The starting design is a 63-residue minibinder set against a double zinc ribbon domain-containing protein from Flavobacteriales.

Target sequence: MFKDFVNLIYPLQCAGCSSPLVQSEKAICSGCWMELKNFDQHDQSKFLYHSSIQYHYFSYRFIKNDVIQQILHQIKYNGNKTAAFVLGVQLGNLIKKKHKADEDCTLVPVPVSVKKRRKRGYNQAEIIAEGISSVTNYTVNNQLLIRKNSLKTQTMSTVVERWENIENEYQLNSQLKQQSNIIIVDDVVTTGATLYHCIQALKGQYRNLYAAAVAAV

Starting binder sequence: GGGGEEDAAKKKEYRAQIKALKARLAYLLANPFPGNDVKEEEREDEIHEVYLLIVKYKKKLAQ

Structure prediction before any mutation:
Amino acid sequence: MFKDFVNLIYPLQCAGCSSPLVQSEKAICSGCWMELKNFDQHDQSKFLYHSSIQYHYFSYRFIKNDVIQQILHQIKYNGNKTAAFVLGVQLGNLIKKKHKADEDCTLVPVPVSVKKRRKRGYNQAEIIAEGISSVTNYTVNNQLLIRKNSLKTQTMSTVVERWENIENEYQLNSQLKQQSNIIIVDDVVTTGATLYHCIQALKGQYRNLYAAAVAAV
Amino acid sequence: GGGGEEDAAKKKEYRAQIKALKARLAYLLANPFPGNDVKEEEREDEIHEVYLLIVKYKKKLAQ
């Protein structure tokens, strides 16, 4: 009721350019969709994954000061869940096109810290995974991984002490009864460091392992 | 092939990466954005990414 009233007075805006959306557009206008630059799926040279990754599905190139950065910024800092979901739908369609139709997978979103979950009210990777699920029918398992540590430090000496006693930041929170094909889902892959640690934590839980993200550098 | 020389070259590269990442980390820690929640969160996210990358390279050195 209240949101419907506000939408009549203040039209929804595109997450990329802030232009008013037309009725057929959800969160991202047609112009911004067309401005997004596809990631070259053959470009594996920039990422150092654990040897267990079978394939990765990245929708778009992450480019600073481009429409993709603005959209991801709106998702992360302004709570645009609809943009995260529709990007997830697009990523799910990419997966369906490339992945074997008879192979079932479990979607495992990269966890955010408890603090960020409370501040934002959601995990953007979880919403992206829900978008993938809506078109693939893969199950989302958001309980398998946790993120234990939040790097908050007041001094350089405190940071150095933590380096000396490094703990695994990403850990199993539960176990699958049977190994499954797992797709790790994130919003952006930059160096691949997060994926590396998630892969280490998932050891023993997967038959085949894949990665998916809305954007990669 | 020449595993010893290649391993030494890779470990030298990993140590160089760690040194550069520690310098970047020191810069990020010294330059907060008080009163700007968005930039502060971006800084925290980069600190976390740099931290994870340092840990990755340290694990590779130990192998």

All structures and effects described here are computed predictions, plausible but untested by experiment.

The binder lies on the target mainly through its second helix. Early in that helix, Glu41 and Asp45 face a basic patch formed by target Lys76, Lys116, Lys119 and Arg120. Midway, binder Glu49 hydrogen-bonds to target Thr190 and Thr191. Further along, binder Leu52 and Val55 sit among target Ile166, Tyr170, Thr194 and His197. The first helix adds contacts around target Met156 and Trp163.

Each step makes replacements in the incumbent, the best binder so far, and is compared with it.

## Step 1: Lys56Met

Binder Lys56 hydrogen-bonds to the backbone of target Leu48 and rests against target Tyr196. Introducing Lys56Met greatly increases predicted affinity, and the variant becomes the incumbent. Methionine gives up the hydrogen bond and lies against both residues, suggesting that this patch prefers a nonpolar chain to a charged tip.

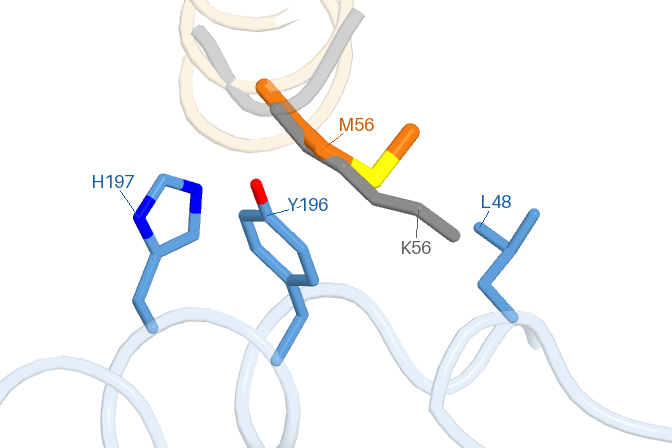
Lys56Met beside target Leu48, Tyr196 and His197, with the old side chain gray, the new one orange and target residues blue. Throughout, dashed lines are the polar contacts of just the one model drawn; only those that persist from model to model count as bonds in the text.

## Step 2: Leu52Phe

Binder Leu52 nestles among target Glu169, Tyr170, Thr194 and His197. Leu52Phe is likely a setback, so leucine stays. The ring meets target Ala193 and Tyr196 instead, and the binder shifts, probably because phenylalanine cannot fit where leucine sits.

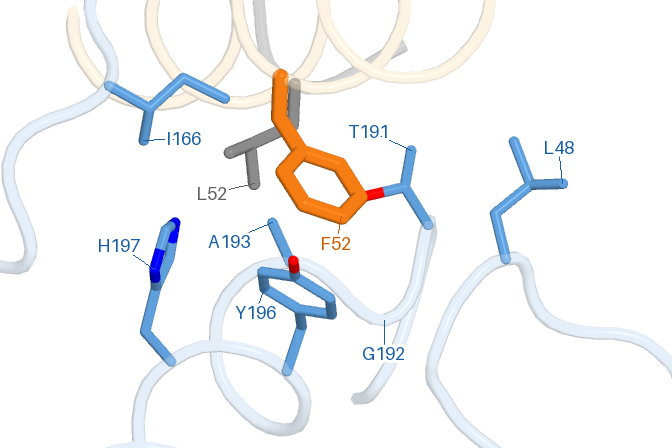
Leu52Phe near target Ala193, Tyr196 and His197, with the old binder overlaid on the new pose.

## Step 3: Lys59Ser

Binder Lys59 hydrogen-bonds to target Asn168. Applied to the incumbent, Lys59Ser is predicted to be binding-neutral and is not kept. Serine only grazes target Tyr196, so the lost bond seems to be worth little.

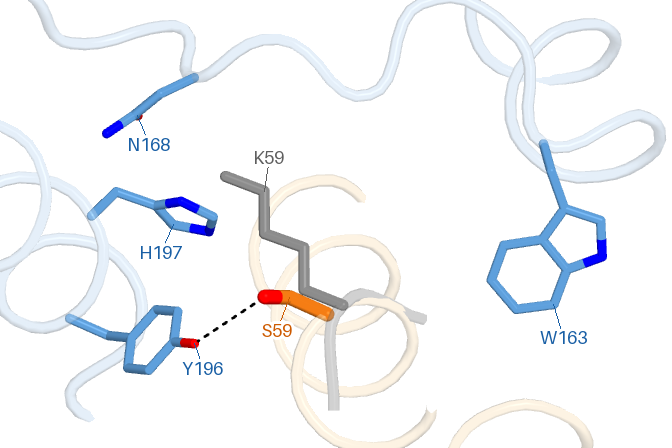
Lys59Ser with target Asn168 and Tyr196.

## Step 4: Glu41Asp/Tyr51Lys

Binder Glu41 touches target Tyr77 and pairs with target Arg120, while binder Tyr51 leans on target Leu151. In silico, Glu41Asp/Tyr51Lys should raise affinity, and both replacements are carried forward.

Asp41 retains glutamate's contacts and adds a hydrogen bond to target Tyr77 and a salt bridge to target Lys116. Lys51 lays its chain along target Trp163 and Ile166, despite the like charge of target Arg162 nearby. Either set of contacts could explain the gain.

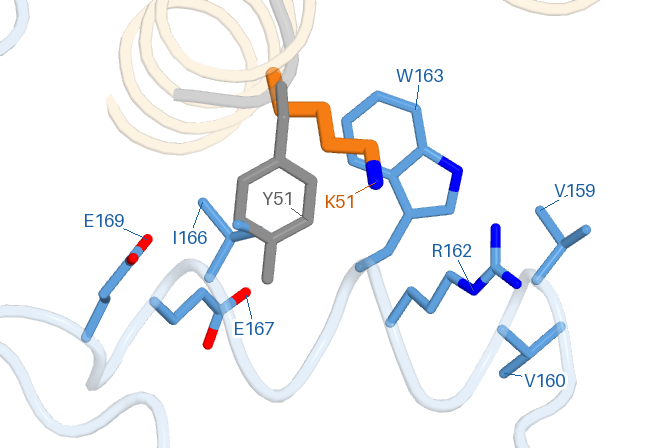
Tyr51Lys with target Arg162, Trp163 and Ile166.

## Step 5: Val55Met

Binder Val55 contacts target Ile166, Glu167 and His197. The computed effect of Val55Met is neutral for binding, and valine remains. Methionine also reaches target Trp163, but binder His48 loses its hydrogen bond to target Glu169, so gains and losses may cancel.

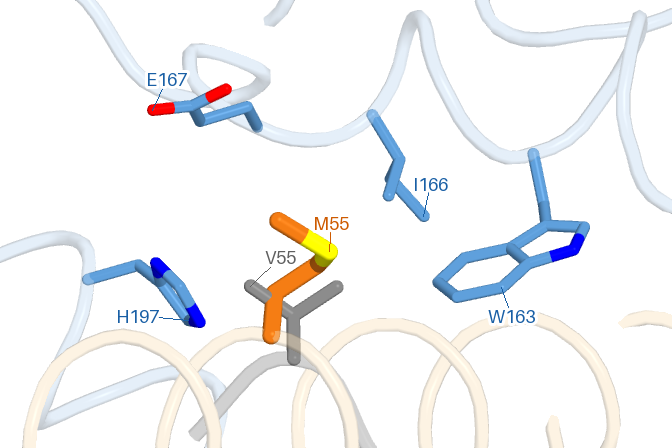
Val55Met among target Trp163, Ile166, Glu167 and His197.

## Step 6: Leu53Ala

Binder Leu53 sits against target Thr191 and Ala193. Introducing Leu53Ala increases modelled affinity, giving a new incumbent. Alanine touches only Thr191, while elsewhere binder Tyr14 reaches target Leu48 and binder Asp45 pairs with target Arg120. A smaller side chain may let the binder settle more comfortably.

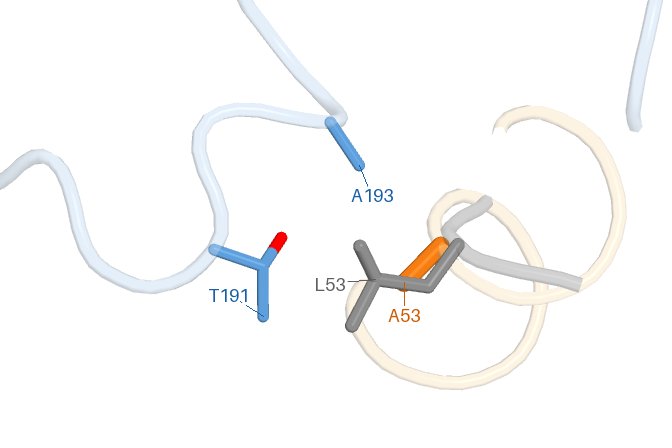
Leu53Ala opposite target Thr191 and Ala193.

## Step 7: Leu29Phe

In the incumbent, Leu29 on the first helix has no lasting contact with the target. Leu29Phe is likely a wash and is set aside. The ring reaches target Met156, but this peripheral contact appears to bring no net benefit.

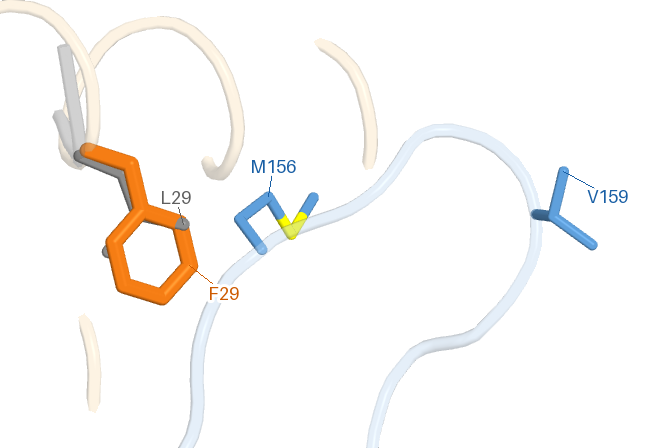
Leu29Phe near target Met156 and Val159.

## Step 8: Met56Arg

Binder Met56 lies against target Leu48, Ala193 and Tyr196. Applied to the incumbent, Met56Arg is expected to disfavor binding, so methionine stays. Arginine hydrogen-bonds to target Tyr196 and the backbone of target Leu48 but loses Ala193. As with lysine, polar bonds probably fail to repay the cost of placing a charge on this patch.

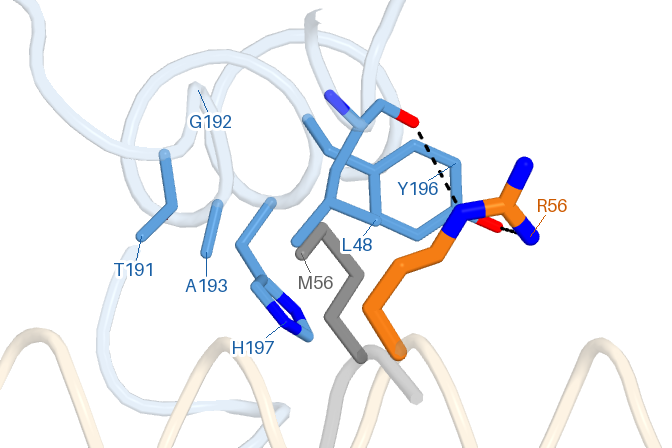
Met56Arg with target Leu48, Ala193 and Tyr196.

## Step 9: Asp45Ala

Binder Asp45 forms salt bridges with target Lys76, Lys116 and Arg120. In silico, Asp45Ala should not appreciably alter affinity, and the incumbent stands. Alanine merely brushes Lys116. The contacts do not explain this tolerance, although binder Asp41 may cover the basic patch well enough.

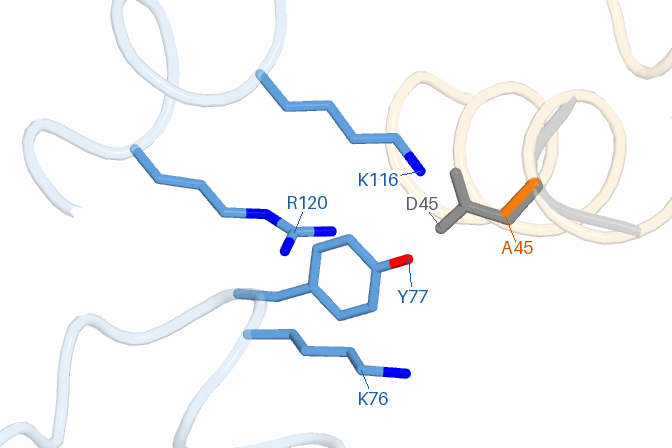
Asp45Ala facing target Lys76, Lys116 and Arg120.

## Step 10: Glu49Asp/Leu52Phe

Binder Glu49 hydrogen-bonds to target Thr190, Thr191 and Thr194, and binder Leu52 sits among target Ile166, Tyr170, Thr194 and His197. The predicted effect of Glu49Asp/Leu52Phe is strongly unfavorable for binding, and the pair is dropped.

Asp49 no longer reaches target Thr194, while Phe52 again moves onto target Ala193 and Tyr196 as the binder shifts. The loss exceeds that from Leu52Phe alone, hinting that the shorter acid also costs something, though the incumbent has changed in between.

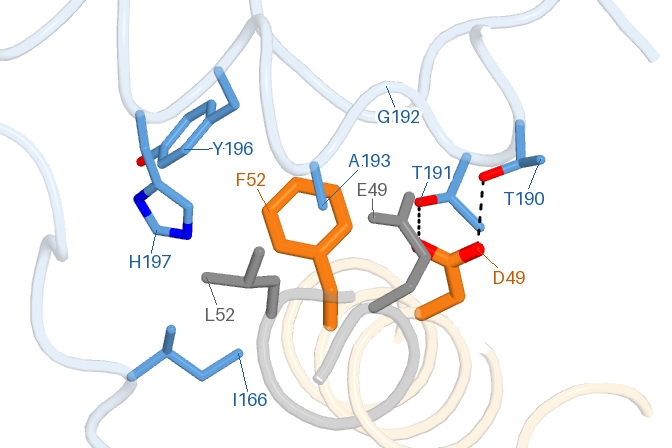
Glu49Asp/Leu52Phe with target Thr190, Thr191, Ala193 and Tyr196.

## Step 11: His48Phe

Binder His48 hydrogen-bonds to target Arg147 and Glu169 and touches target Tyr170. Introducing His48Phe leaves predicted affinity about unchanged, so histidine is retained. Phenylalanine contacts the same residues plus target Ile166, suggesting that ring packing can stand in for the hydrogen bonds.

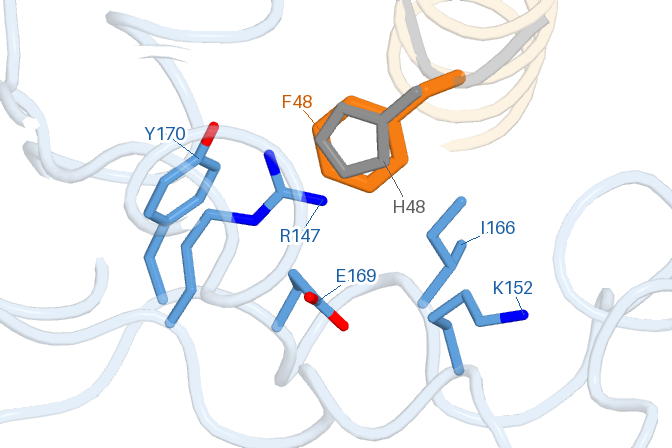
His48Phe among target Arg147, Ile166, Glu169 and Tyr170.

## Step 12: Glu49Trp/Ile54Leu

Binder Glu49 bonds to the target's threonine cluster, and binder Ile54 touches target Trp163. Glu49Trp/Ile54Leu is likely a large setback and is discarded. Leu54 still meets Trp163, whereas Trp49 finds no stable partner. Losing the threonine bonds is the likelier cause, although neither replacement is tested alone.

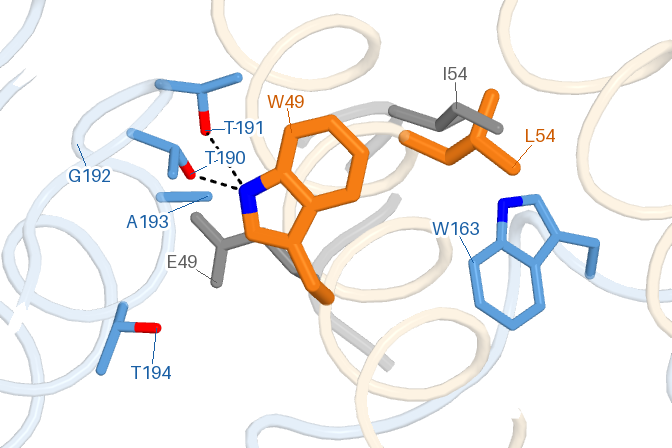
Glu49Trp/Ile54Leu with target Trp163, Thr190, Thr191 and Thr194.

## Step 13: His48Glu/Tyr57Trp

Binder His48 lies against target Arg147, Glu169 and Tyr170, and binder Tyr57 against target Leu48. Applied to the incumbent, His48Glu/Tyr57Trp disfavors binding in the model, and neither is kept. Trp57 preserves the leucine contact. Glu48 gains a salt bridge to target Arg147 but lacks the ring's packing, which may be the costlier part of the pair.

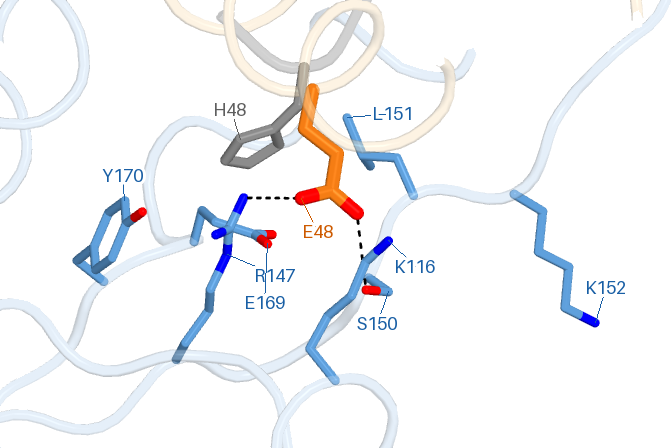
His48Glu beside target Arg147, Glu169 and Tyr170.

## Step 14: Tyr14Glu/Leu52Ser

Binder Tyr14 touches target Leu48, while binder Leu52 fills the pocket by target Tyr170 and His197. In silico, Tyr14Glu/Leu52Ser should lower affinity, so the incumbent holds. Glu14 makes no persistent contact, and Ser52 keeps only its backbone hydrogen bond to target His197. Lost nonpolar contact at either position could be responsible.

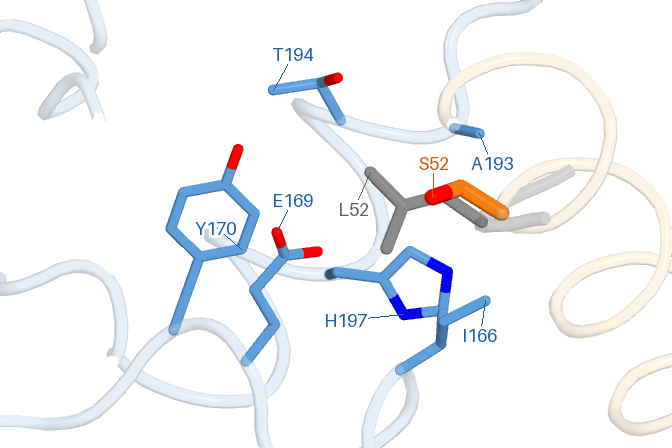
Leu52Ser among target Ile166, Tyr170, Thr194 and His197.

## Step 15: Arg43Thr

Binder Arg43 has no regular partner on the target. The computed effect of Arg43Thr is neutral for binding, and arginine stays. Threonine finds no partner either, as expected for a position outside the interface.

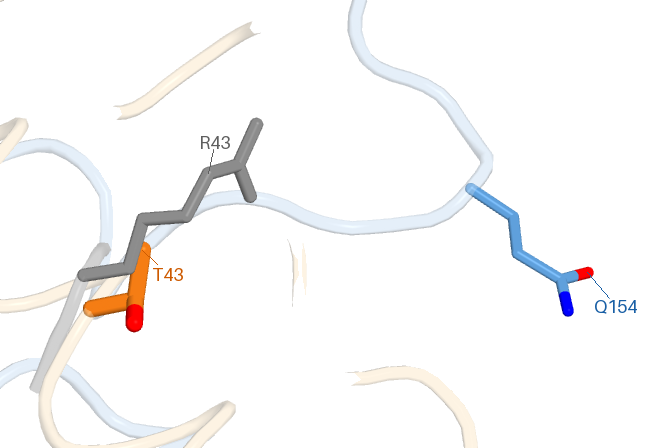
Arg43Thr with target Gln154.

## Step 16: Leu52Asn

Binder Leu52 contacts target Ile166, Tyr170, Thr194 and His197. Introducing Leu52Asn decreases predicted affinity, and leucine is retained. Asparagine stays against His197 and hydrogen-bonds to target Glu169, but loses the rest of the pocket. Since it is close to leucine in size, nonpolar character seems to matter here as well as fit.

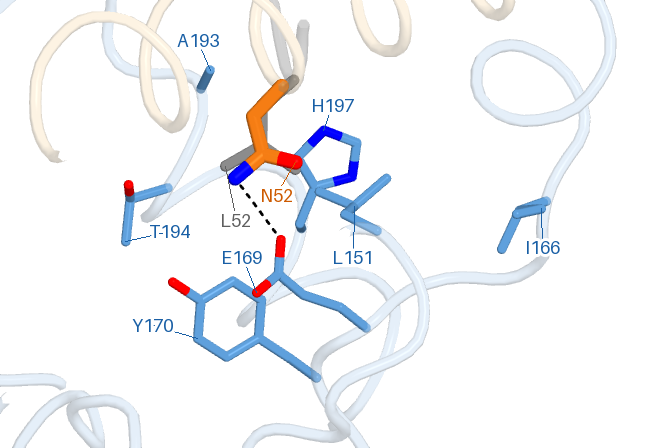
Leu52Asn with target Ile166, Glu169, Tyr170 and His197.

## Step 17: Glu49Ser/Ala53Gln

Binder Glu49 hydrogen-bonds to the target threonines, and binder Ala53 touches target Thr191. Glu49Ser/Ala53Gln is likely a setback and is not adopted. Ser49 loses those bonds, while Gln53 spans target Thr191 and Ala193, as leucine does in the starting design. The missing bonds, the restored bulk or both may account for the decline.

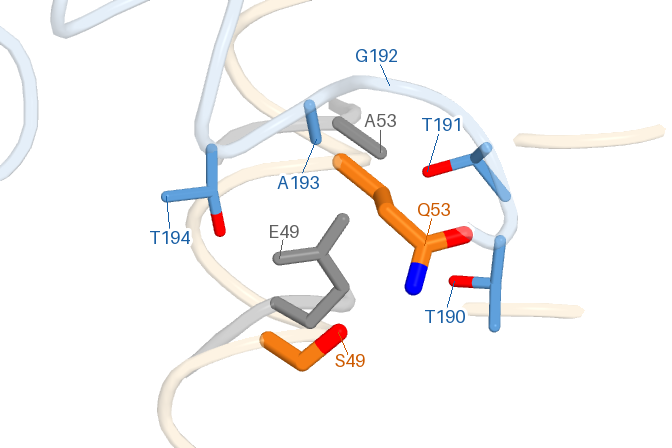
Glu49Ser/Ala53Gln opposite target Thr190, Thr191, Ala193 and Thr194.

## Step 18: Leu29Gln/Val38Glu

Binder Leu29 lacks a consistent contact, while binder Val38 rests on target His73 and Tyr77. Applied to the incumbent, Leu29Gln/Val38Glu is predicted to be binding-neutral and is left out. Gln29 remains unengaged, and Glu38 hydrogen-bonds to His73 while still touching Tyr77, apparently an even trade.

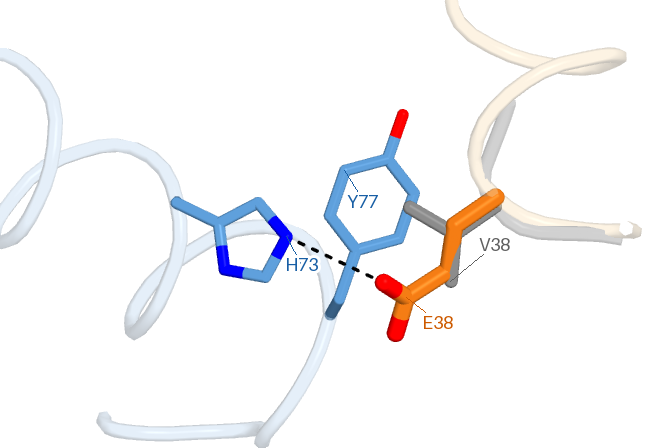
Val38Glu beside target His73 and Tyr77.

## The resulting design

The best design overall is the incumbent from step 6, carrying Glu41Asp/Tyr51Lys/Leu53Ala/Lys56Met. It is predicted to bind far better than the start, and its interface is modelled with confidence.

Final binder sequence: GGGGEEDAAKKKEYRAQIKALKARLAYLLANPFPGNDVKEDEREDEIHEVKLAIVMYKKKLAQ

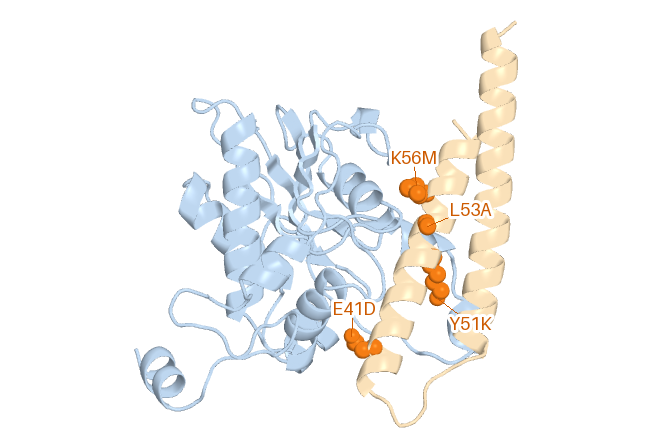
The final complex, with the target pale blue, the binder pale orange and the side chains that differ from the start as orange spheres.

## What this target wants

The predictions favor an interface carried by the binder's second helix. At position 52 they favor leucine, fitted among target Ile166, Tyr170, Thr194 and His197. At 56 they favor an uncharged, nonpolar chain such as methionine against target Leu48 and Tyr196, and at 53 a side chain as small as alanine.

Glutamate appears best at binder position 49, where it reaches the target threonines, although every alternative is tested alongside another replacement. Binder Asp41 at the basic patch and Lys51 along target Trp163 are favored as a pair. At binder position 48, a histidine or phenylalanine ring serves about equally well.

The predictions argue against an aromatic or polar residue at binder position 52, a positive charge at 56, bulk at 53 and, less certainly, giving up the glutamate at 49 or the ring at 48. The replacements tried at 29, 38, 43, 45, 55 and 59 make little difference. On this target's nonpolar patches, a well-fitted hydrophobic side chain is predicted to be worth more than an added hydrogen bond.